# Side-chain swaps in a minibinder against a bacterial protein-tyrosine-phosphatase

Target phosphatase sequence: MESDPVTAQPAPKMILFVCSGNLCRSFMAERVFRSLSRKTGLSGVRAASAGLLDLGGADADPQAAALLREKGMEAGRHRSRALTAGMVEGADWVLVMEEAQRDEVLRRHPGAEGKVRLLKSFSAQADGAGLDIRDPHGLTPYHYRTCFAEIYFSLEGLLRCI

Starting binder sequence, 68 residues: MMSKREELRKILKKAVAIQSDDPEFYSEEVDDLIFGFIAGDDPEPTEKQVKKARRLYRKAERKRRRKR

Computed backbone of the complex, before any changes:
């Protein structure tokens, strides 16, 4: 019995980006994805974001929002959301920023194994480079810009798969 | 095969990886190339731009190898 030929899945209709607080990385990923989708004419794929922590609907990281605006992307109004089982169930792909976050999502939602991946795996070719996107919160502007670039190249690669 | 745009993309992704690895490898000149690429209008890059990116990447990679 070969199960593999049936693994050719249709493109996702809902992508959920997940990081720790849903203030910076997953927020940026959501907004960058929407911007790139618009530019490339991709339709029928929605994006959302959530965090492993419940921060009570906190605002986005102001440096992350500023970077989006600097690059002509909609920052908009954002309230952090804690990840729920319903969000995981409703997503076709759950894209996390770190291996530890993948492990935690799967610990909480064991049935999600087939849909949880590291976002950075979509930019990877790589040469032993780690697959974590480092949390820039509270660090220097360089850390925010590097994080943004990693997210951008990962999403560029993801769009080539859809 | 590889267009100038695709070659530049590959170079800059590697440069981002070096910067991500250690803040000591941060270079404003490299960072400007990266951020200009991901944020700019998308005209076809010139040979001069690709050559500059190669030079800067090799410099950054040499620094990383010495630290390792």
């Amino acid at each position: 019995m070969e199960s593999d030929p049936v693994t050719a899945q249709p493109a996702p209709k809902m992508i959920l980006f997940v990081c720790s607080g849903n203030l910076c990385r997953s927020f940026m990923a959501e907004r960058v994805f929407r911007s790139l989708s618009r530019k490339t004419g991709l339709s029928g794929v929605r994006a959302a974001s959530a965090g492993l922590l419940d921060l009570g609907g906190a605002d986005a990281d102001p440096q992350a929002a500023a970077l989006l605006r600097e690059k002509g992307m909609e920052a908009g109004r954002h309230r952090s959301r804690a990840l729920t089982a319903g969000m995981v169930e409703g997503a076709d792909w759950v894209l996390v920023m770190e291996e530890a976050q993948r492990d935690e999502v799967l610990r909480r939602h064991p049935g999600a194994e087939g849909k949880v991946r590291l976002l950075k795996s979509f930019s990877a070719q790589a040469d032993g480079a780690g697959l974590d996107i480092r949390d820039p919160h509270g660090l220097t502007p360089y850390h925010y810009r590097t994080c943004f670039a990693e997210i951008y190249f990962s999403l560029e690669g993801l769009l080539r798969c859809i | 095969m590889m267009s100038k745009r695709e070659e530049l993309r590959k170079i800059l992704k590697k440069a981002v990886a070096i910067q991500s690895d250690d803040p000591e490898f941060y270079s404003e000149e490299v960072d400007d190339l990266i951020f200009g690429f991901i944020a700019g209008d998308d005209p076809e890059p010139t040979e001069k731009q690709v050559k500059k990116a190669r030079r800067l990447y090799r410099k950054a990679e040499r620094k990383r190898r010495r630290k390792r």

The site lay mostly on the target's helices. From the binder's first helix, Val16 rested against target Ala149, Glu150 and Phe153, while Ser20 hydrogen-bonded to Glu150. The following loop covered target Tyr142, and the second helix met target Lys71, Arg145, Phe148, Tyr152 and Phe153. All structures and effects on binding described here were computed, and none was measured.

## 1. Candidate p.Lys13Gln + p.Arg64Tyr

Predicted binding by the p.Lys13Gln + p.Arg64Tyr variant surpassed that of the starting design. In the binder's first helix, Lys13 had touched target Phe153 and hydrogen-bonded to the backbone of Ser123. Gln13 kept the Phe153 contact, lay against Ser123 and Ala124, and bonded to the Ala124 backbone instead. In the third helix, Tyr64 reached the backbone of target Asp127, whereas arginine had found no steady partner.

Binder Arg9 lost its salt bridge to target Glu156. Either swap might have outweighed that loss, and both were carried forward in the running best.

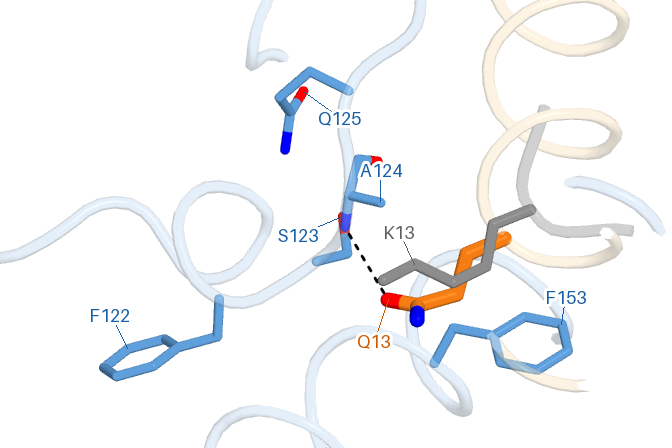
The p.Lys13Gln swap is shown with the old side chain in gray, the new one in orange, and target residues, including Ser123, Ala124 and Phe153, in blue. Only one of the repeated predictions is pictured each time, with dashes for its possible hydrogen bonds; only those that persist from model to model count as bonds in the text.

## 2. Candidate p.Leu12Pro + p.Asp22Ser

The p.Leu12Pro + p.Asp22Ser pair was predicted to weaken binding greatly. Binder Leu12 had packed against target Phe153, while Asp22 in the loop had only grazed Tyr142. The new candidate could not be placed reliably on the target. Proline lacks a backbone amide hydrogen and may have disrupted the first helix, although its effect was not separated from that of serine. Neither swap was kept.

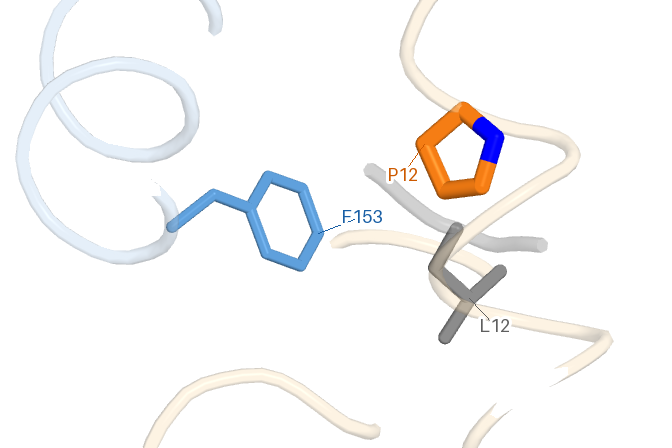
The p.Leu12Pro swap is shown beside target Phe153.

## 3. Candidate p.Phe35Met

The modelled interface after p.Phe35Met was plausibly as stable as before. In the binder's second helix, Phe35 had packed against target Lys71, Arg145 and Phe148, with a backbone hydrogen bond to Lys71. Methionine gave up only the Phe148 contact, and binder Tyr26 gained a hydrogen bond to Arg145. A flexible, nonpolar chain apparently covered the lysine and arginine stems adequately. Phe35 stayed.

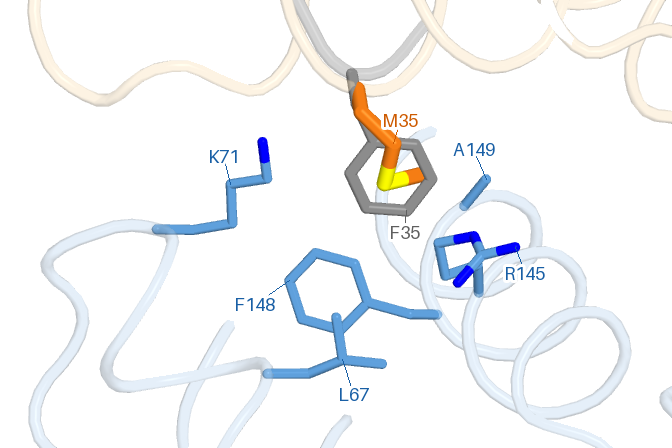
The p.Phe35Met swap is shown near target Lys71, Arg145 and Phe148.

## 4. Candidate p.Gly40Gln

The prediction flagged p.Gly40Gln as possibly neutral for affinity. Gly40, in the loop after the binder's second helix, had made a backbone hydrogen bond to target Lys39. Glutamine made no lasting contact, and binder Arg68 settled against target Gly128. The lost bond seemed dispensable, but the swap offered no advantage and was set aside.

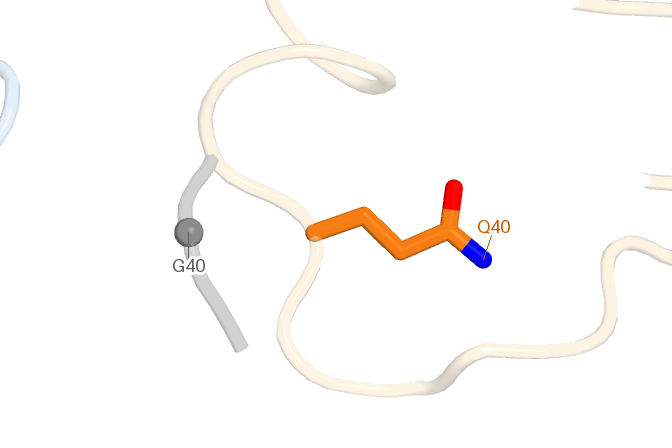
The p.Gly40Gln swap is shown with the old binder superposed on the new pose and no target residue near enough to draw.

## 5. Candidate p.Ile38Tyr

Predicted binding by the p.Ile38Tyr variant trailed far behind that of the running best. Ile38, in the binder's second helix, had nestled against target Phe148 and Tyr152. Tyrosine left Phe148, packed against Tyr152 and Phe153, and made a backbone hydrogen bond to Tyr152. Meanwhile, binder Gln13 lost its hold on target Ser123 and Ala124. The ring was probably too bulky for a space suited to a compact, branched side chain, so isoleucine remained.

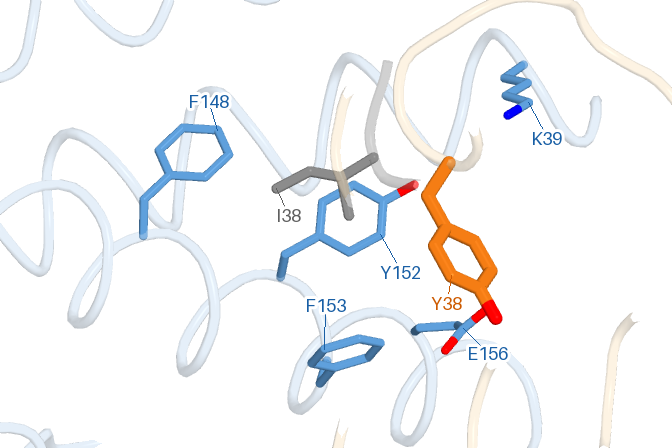
The p.Ile38Tyr swap is shown among target Phe148, Tyr152 and Phe153.

## 6. Candidate p.Phe35Tyr

The p.Phe35Tyr swap left computed binding essentially unchanged. Like phenylalanine, tyrosine packed against target Lys71, Arg145 and Phe148. It gained a hydrogen bond to the Arg145 backbone, while the binder's backbone bond to Lys71 disappeared. Together with the methionine result, this suggested that the position accepted various large, mostly nonpolar side chains. The running best was unchanged.

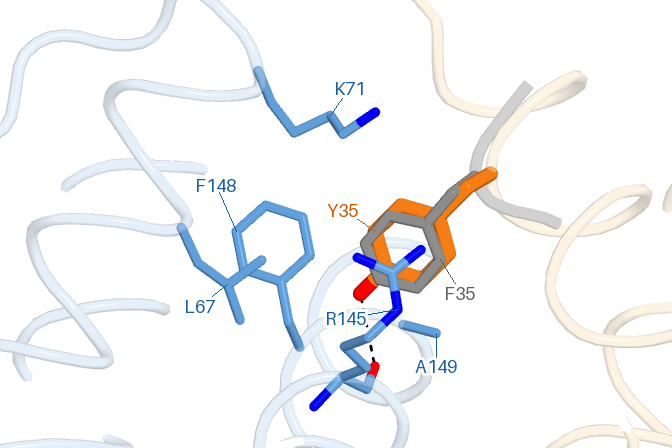
The p.Phe35Tyr swap is shown with target Lys71, Arg145 and Phe148.

## 7. Candidate p.Tyr26Glu

The modelled interface after p.Tyr26Glu was plausibly much less stable. Tyr26, in the binder's first loop, had lain against target Tyr142. Glutamate still touched that ring and added a hydrogen bond to target Thr140, but the binder shifted and Gln13 lost its contacts with target Ser123 and Ala124. A charged carboxylate probably made a poor substitute for a broad aromatic surface. The swap was discarded.

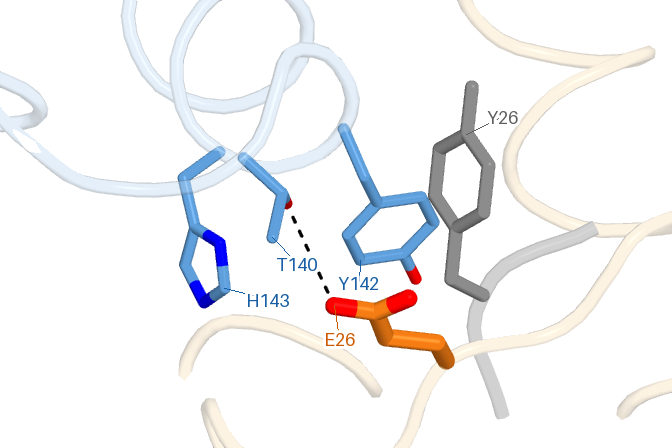
The p.Tyr26Glu swap is shown near target Thr140, Tyr142 and His143, with the old binder superposed on the new pose.

## 8. Candidate p.Phe35Val + p.Phe37Trp

The prediction flagged p.Phe35Val + p.Phe37Trp for a possible loss of affinity. Both positions lay in the binder's second helix. Val35 only brushed target Lys71 and no longer reached Arg145 or Phe148. Trp37 kept phenylalanine's contact with target Phe153, lost the one with Tyr152, and hydrogen-bonded to Glu156. Valine may have been too short to do what methionine and tyrosine had done, but tryptophan could also have contributed. Both phenylalanines were retained.

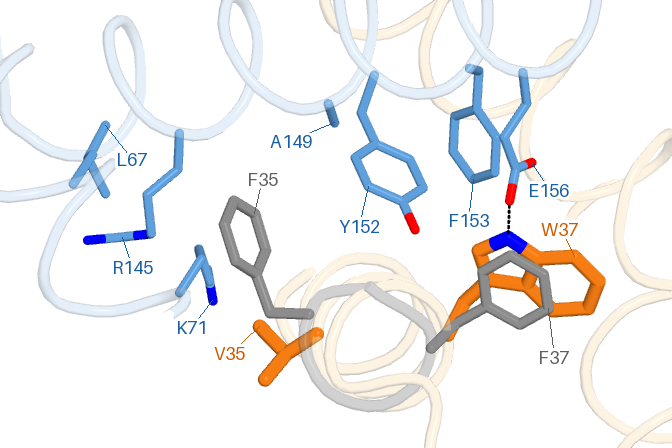
The p.Phe35Val and p.Phe37Trp swaps are shown with target Lys71, Arg145, Tyr152, Phe153 and Glu156.

## 9. Candidate p.Ser20Pro + p.Asp41Glu

Predicted binding by the p.Ser20Pro + p.Asp41Glu variant fell far below that of the running best. Near the end of the binder's first helix, Ser20 had hydrogen-bonded to target Glu150 and, through its own backbone, to Arg134. Proline replaced these with a backbone bond to target Tyr142. In the binder's second loop, Glu41 lost aspartate's faint contact with target Lys39. Losing the Glu150 bond and constraining the helix seemed the likelier causes, though the swaps were not separated. Neither was adopted.

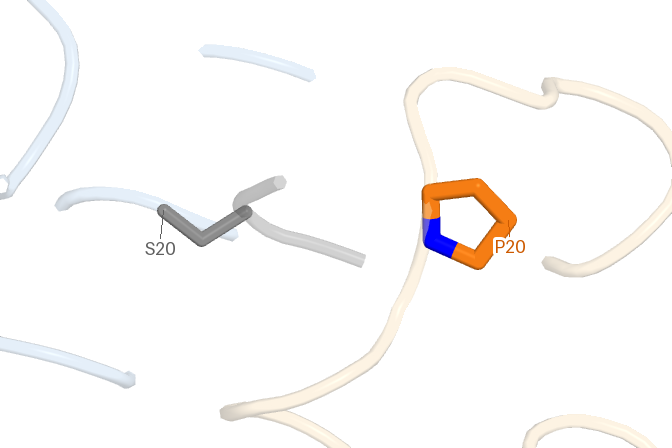
The p.Ser20Pro swap is shown with the old binder superposed on the new pose and no target residue within drawing range.

## 10. Candidate p.Ala39Asp

The p.Ala39Asp swap was predicted to strengthen binding. At the end of the binder's second helix, alanine had scarcely reached target Lys71. Aspartate packed against it and formed a salt bridge, and this pairing of opposite charges probably explained the gain.

Elsewhere, binder Arg9 recovered its salt bridge to target Glu156, and binder Lys14 met target Ala124 and Ala126. Some contacts lapsed, including binder Phe35's backbone bond to Lys71. Asp39 joined the running best.

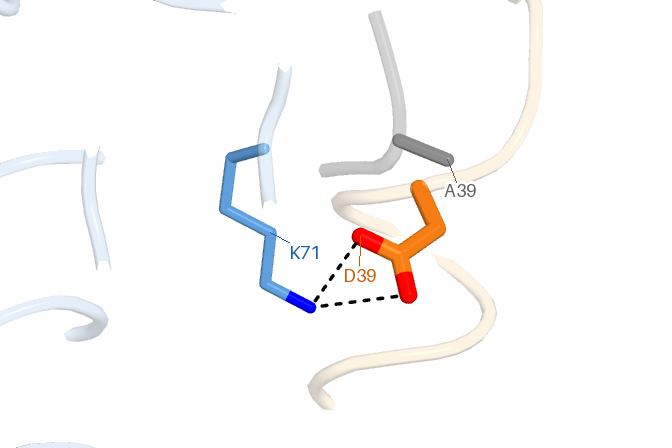
The p.Ala39Asp swap is shown beside target Lys71.

## 11. Candidate p.Pro23Phe

The modelled interface after p.Pro23Phe was plausibly more stable. In the binder's first loop, proline had packed against target Tyr142 alone. Phenylalanine kept that contact and extended across His143 and Thr146. The larger ring probably buried surface that proline had left exposed, and no other contact changes were apparent. Phe23 was carried forward.

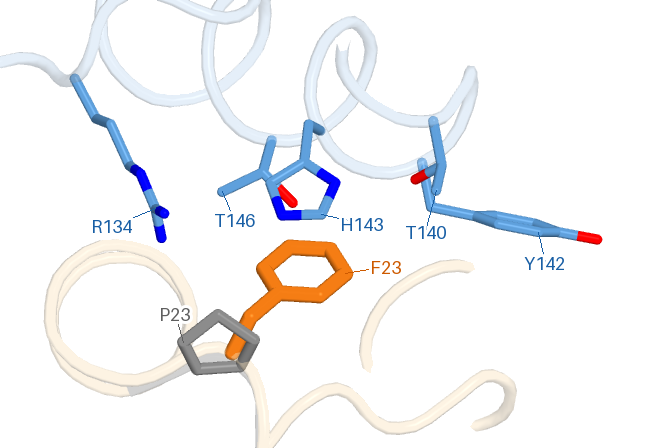
The p.Pro23Phe swap is shown with target Tyr142, His143 and Thr146.

## 12. Candidate p.Glu6Arg

The prediction flagged p.Glu6Arg as possibly making no difference to affinity. Glu6, early in the binder's first helix, had formed a salt bridge with target Arg160, whereas arginine had no stable partner. The bridge may have been worth little at the edge of the site, where water competes for charged groups and a long side chain can turn away. Glu6 stayed.

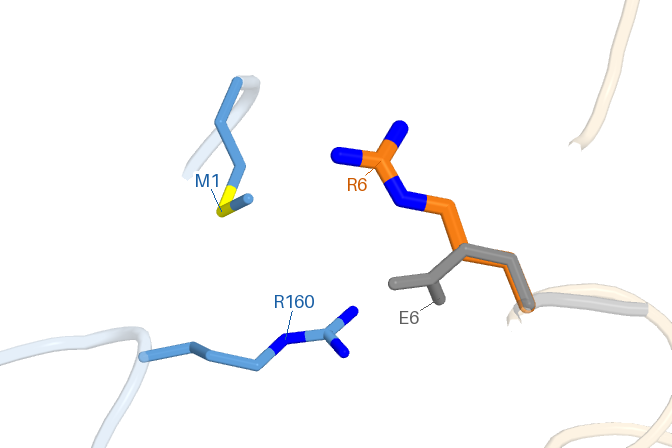
The p.Glu6Arg swap is shown near target Met1 and Arg160.

## 13. Candidate p.Ser20Arg

Predicted binding by the p.Ser20Arg variant lagged far behind that of the running best. Arginine packed against target Thr146 and Glu150 and made hydrogen bonds with Asp132 and Arg134, but lost serine's bond to Glu150. It also brought positive charge close to target Lys120 and Arg134, while binder Gln13 lost its contacts with target Ser123 and Ala124. Repulsion and crowding probably outweighed the new bonds, and serine was retained.

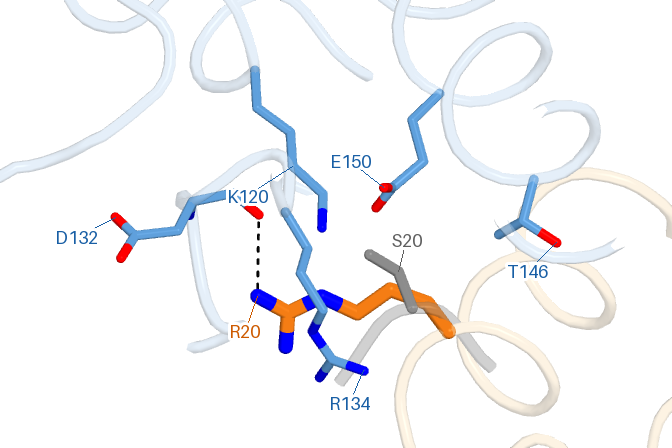
The p.Ser20Arg swap is shown among target Lys120, Asp132, Arg134 and Glu150.

## 14. Candidate p.Ser20Asn

The p.Ser20Asn swap left expected binding about where it had been. Asparagine preserved serine's packing and hydrogen bond with target Glu150, unlike proline or arginine, which had both lost that bond. It added bonds to the backbone of target Asp132 and Arg134 without evident benefit. A small, neutral partner for Glu150 appeared sufficient, and Ser20 remained.

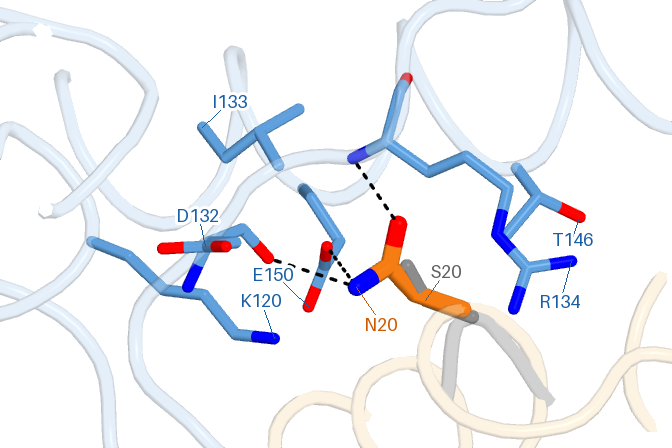
The p.Ser20Asn swap is shown with target Asp132, Arg134 and Glu150.

## 15. Candidate p.Ile34Leu + p.Phe37Leu

The modelled interface after p.Ile34Leu + p.Phe37Leu was plausibly far less stable. Both second-helix positions touched target Phe153 before and after the swaps. Binder Leu12, however, lost contact with Phe153, and binder Asp39 no longer packed against target Lys71. These changes did not readily explain so large a drop. Side-chain shape around Phe153 may have mattered, but neither swap could be singled out, and both were dropped.

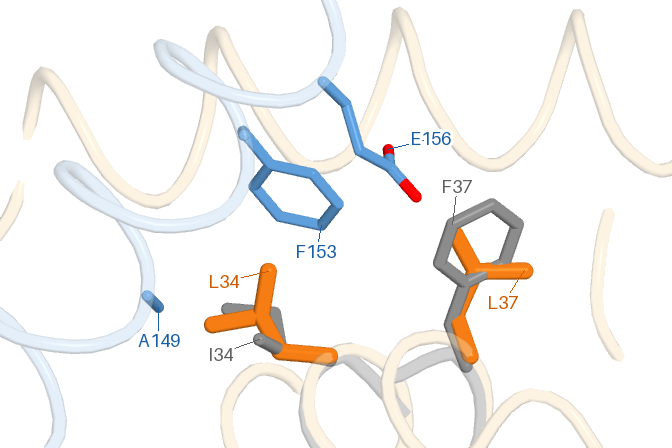
The p.Ile34Leu and p.Phe37Leu swaps are shown near target Ala149, Phe153 and Glu156.

## 16. Candidate p.Gln13Lys

The prediction flagged p.Gln13Lys for a possible loss of affinity. The restored lysine still lay against target Ser123 and Phe153, but lacked glutamine's packing and hydrogen bond with Ala124. Binder Lys14 and Ile18 also lost contacts with that target loop. Because Tyr64 remained, this reversal isolated a benefit from Gln13, probably through its neutral amide holding the loop's backbone. Glutamine was kept.

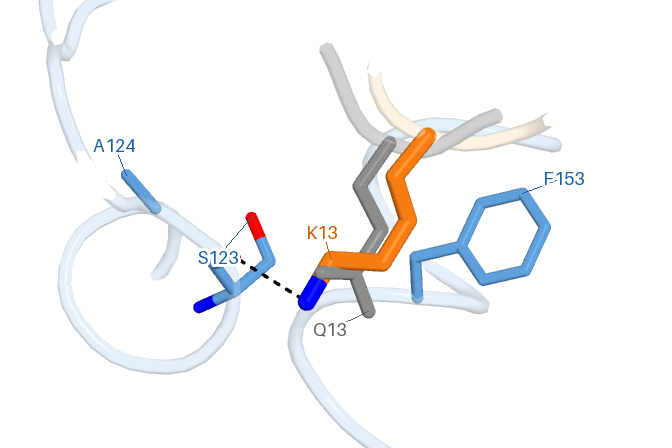
The p.Gln13Lys swap is shown with target Ser123, Ala124 and Phe153.

## What the predictions favored

Candidate 11 was the best overall, combining p.Lys13Gln + p.Pro23Phe + p.Ala39Asp + p.Arg64Tyr. Its interface was modelled with confidence, and its predicted binding far exceeded that of the starting design.

Final binder sequence: MMSKREELRKILQKAVAIQSDDFEFYSEEVDDLIFGFIDGDDPEPTEKQVKKARRLYRKAERKYRRKR

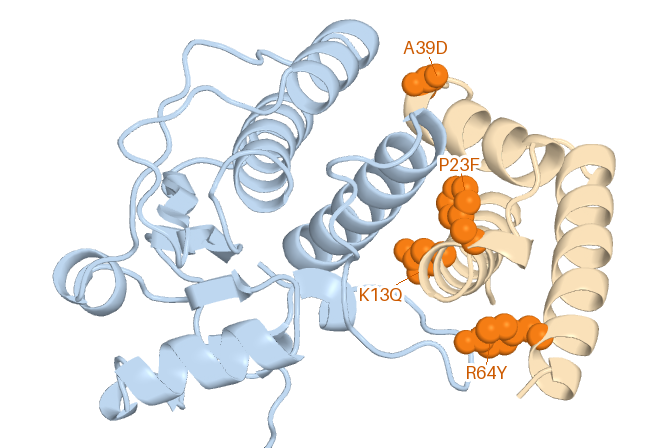
The final complex is shown with the target in pale blue, the binder in pale orange, and side chains that differ from the start as orange spheres.

The predictions favored a nonpolar center, with binder Leu12, Val16, Ile34 and Phe37 around target Phe153 and a compact Ile38 against target Tyr152. Binder position 35 suited phenylalanine, methionine or tyrosine, all long enough to reach target Lys71 and Arg145. Aromatic rings were preferred at binder positions 23 and 26, over target Tyr142.

Around this center, the favored polar partners were Gln13 for the backbone of target Ala124, serine or asparagine at position 20 for target Glu150, and Asp39 for target Lys71. Binder Tyr64 met the target loop at Gly128 and Ala129, but its own contribution was never isolated. Positions 6 and 40 tolerated the swaps tried.

The predictions argued against arginine at binder position 20, glutamate at 26, a bulky ring at 38 and lysine at 13. With less certainty, because these came in pairs, they also disfavored proline in the first helix, valine at 35 with tryptophan at 37, and leucines at both 34 and 37.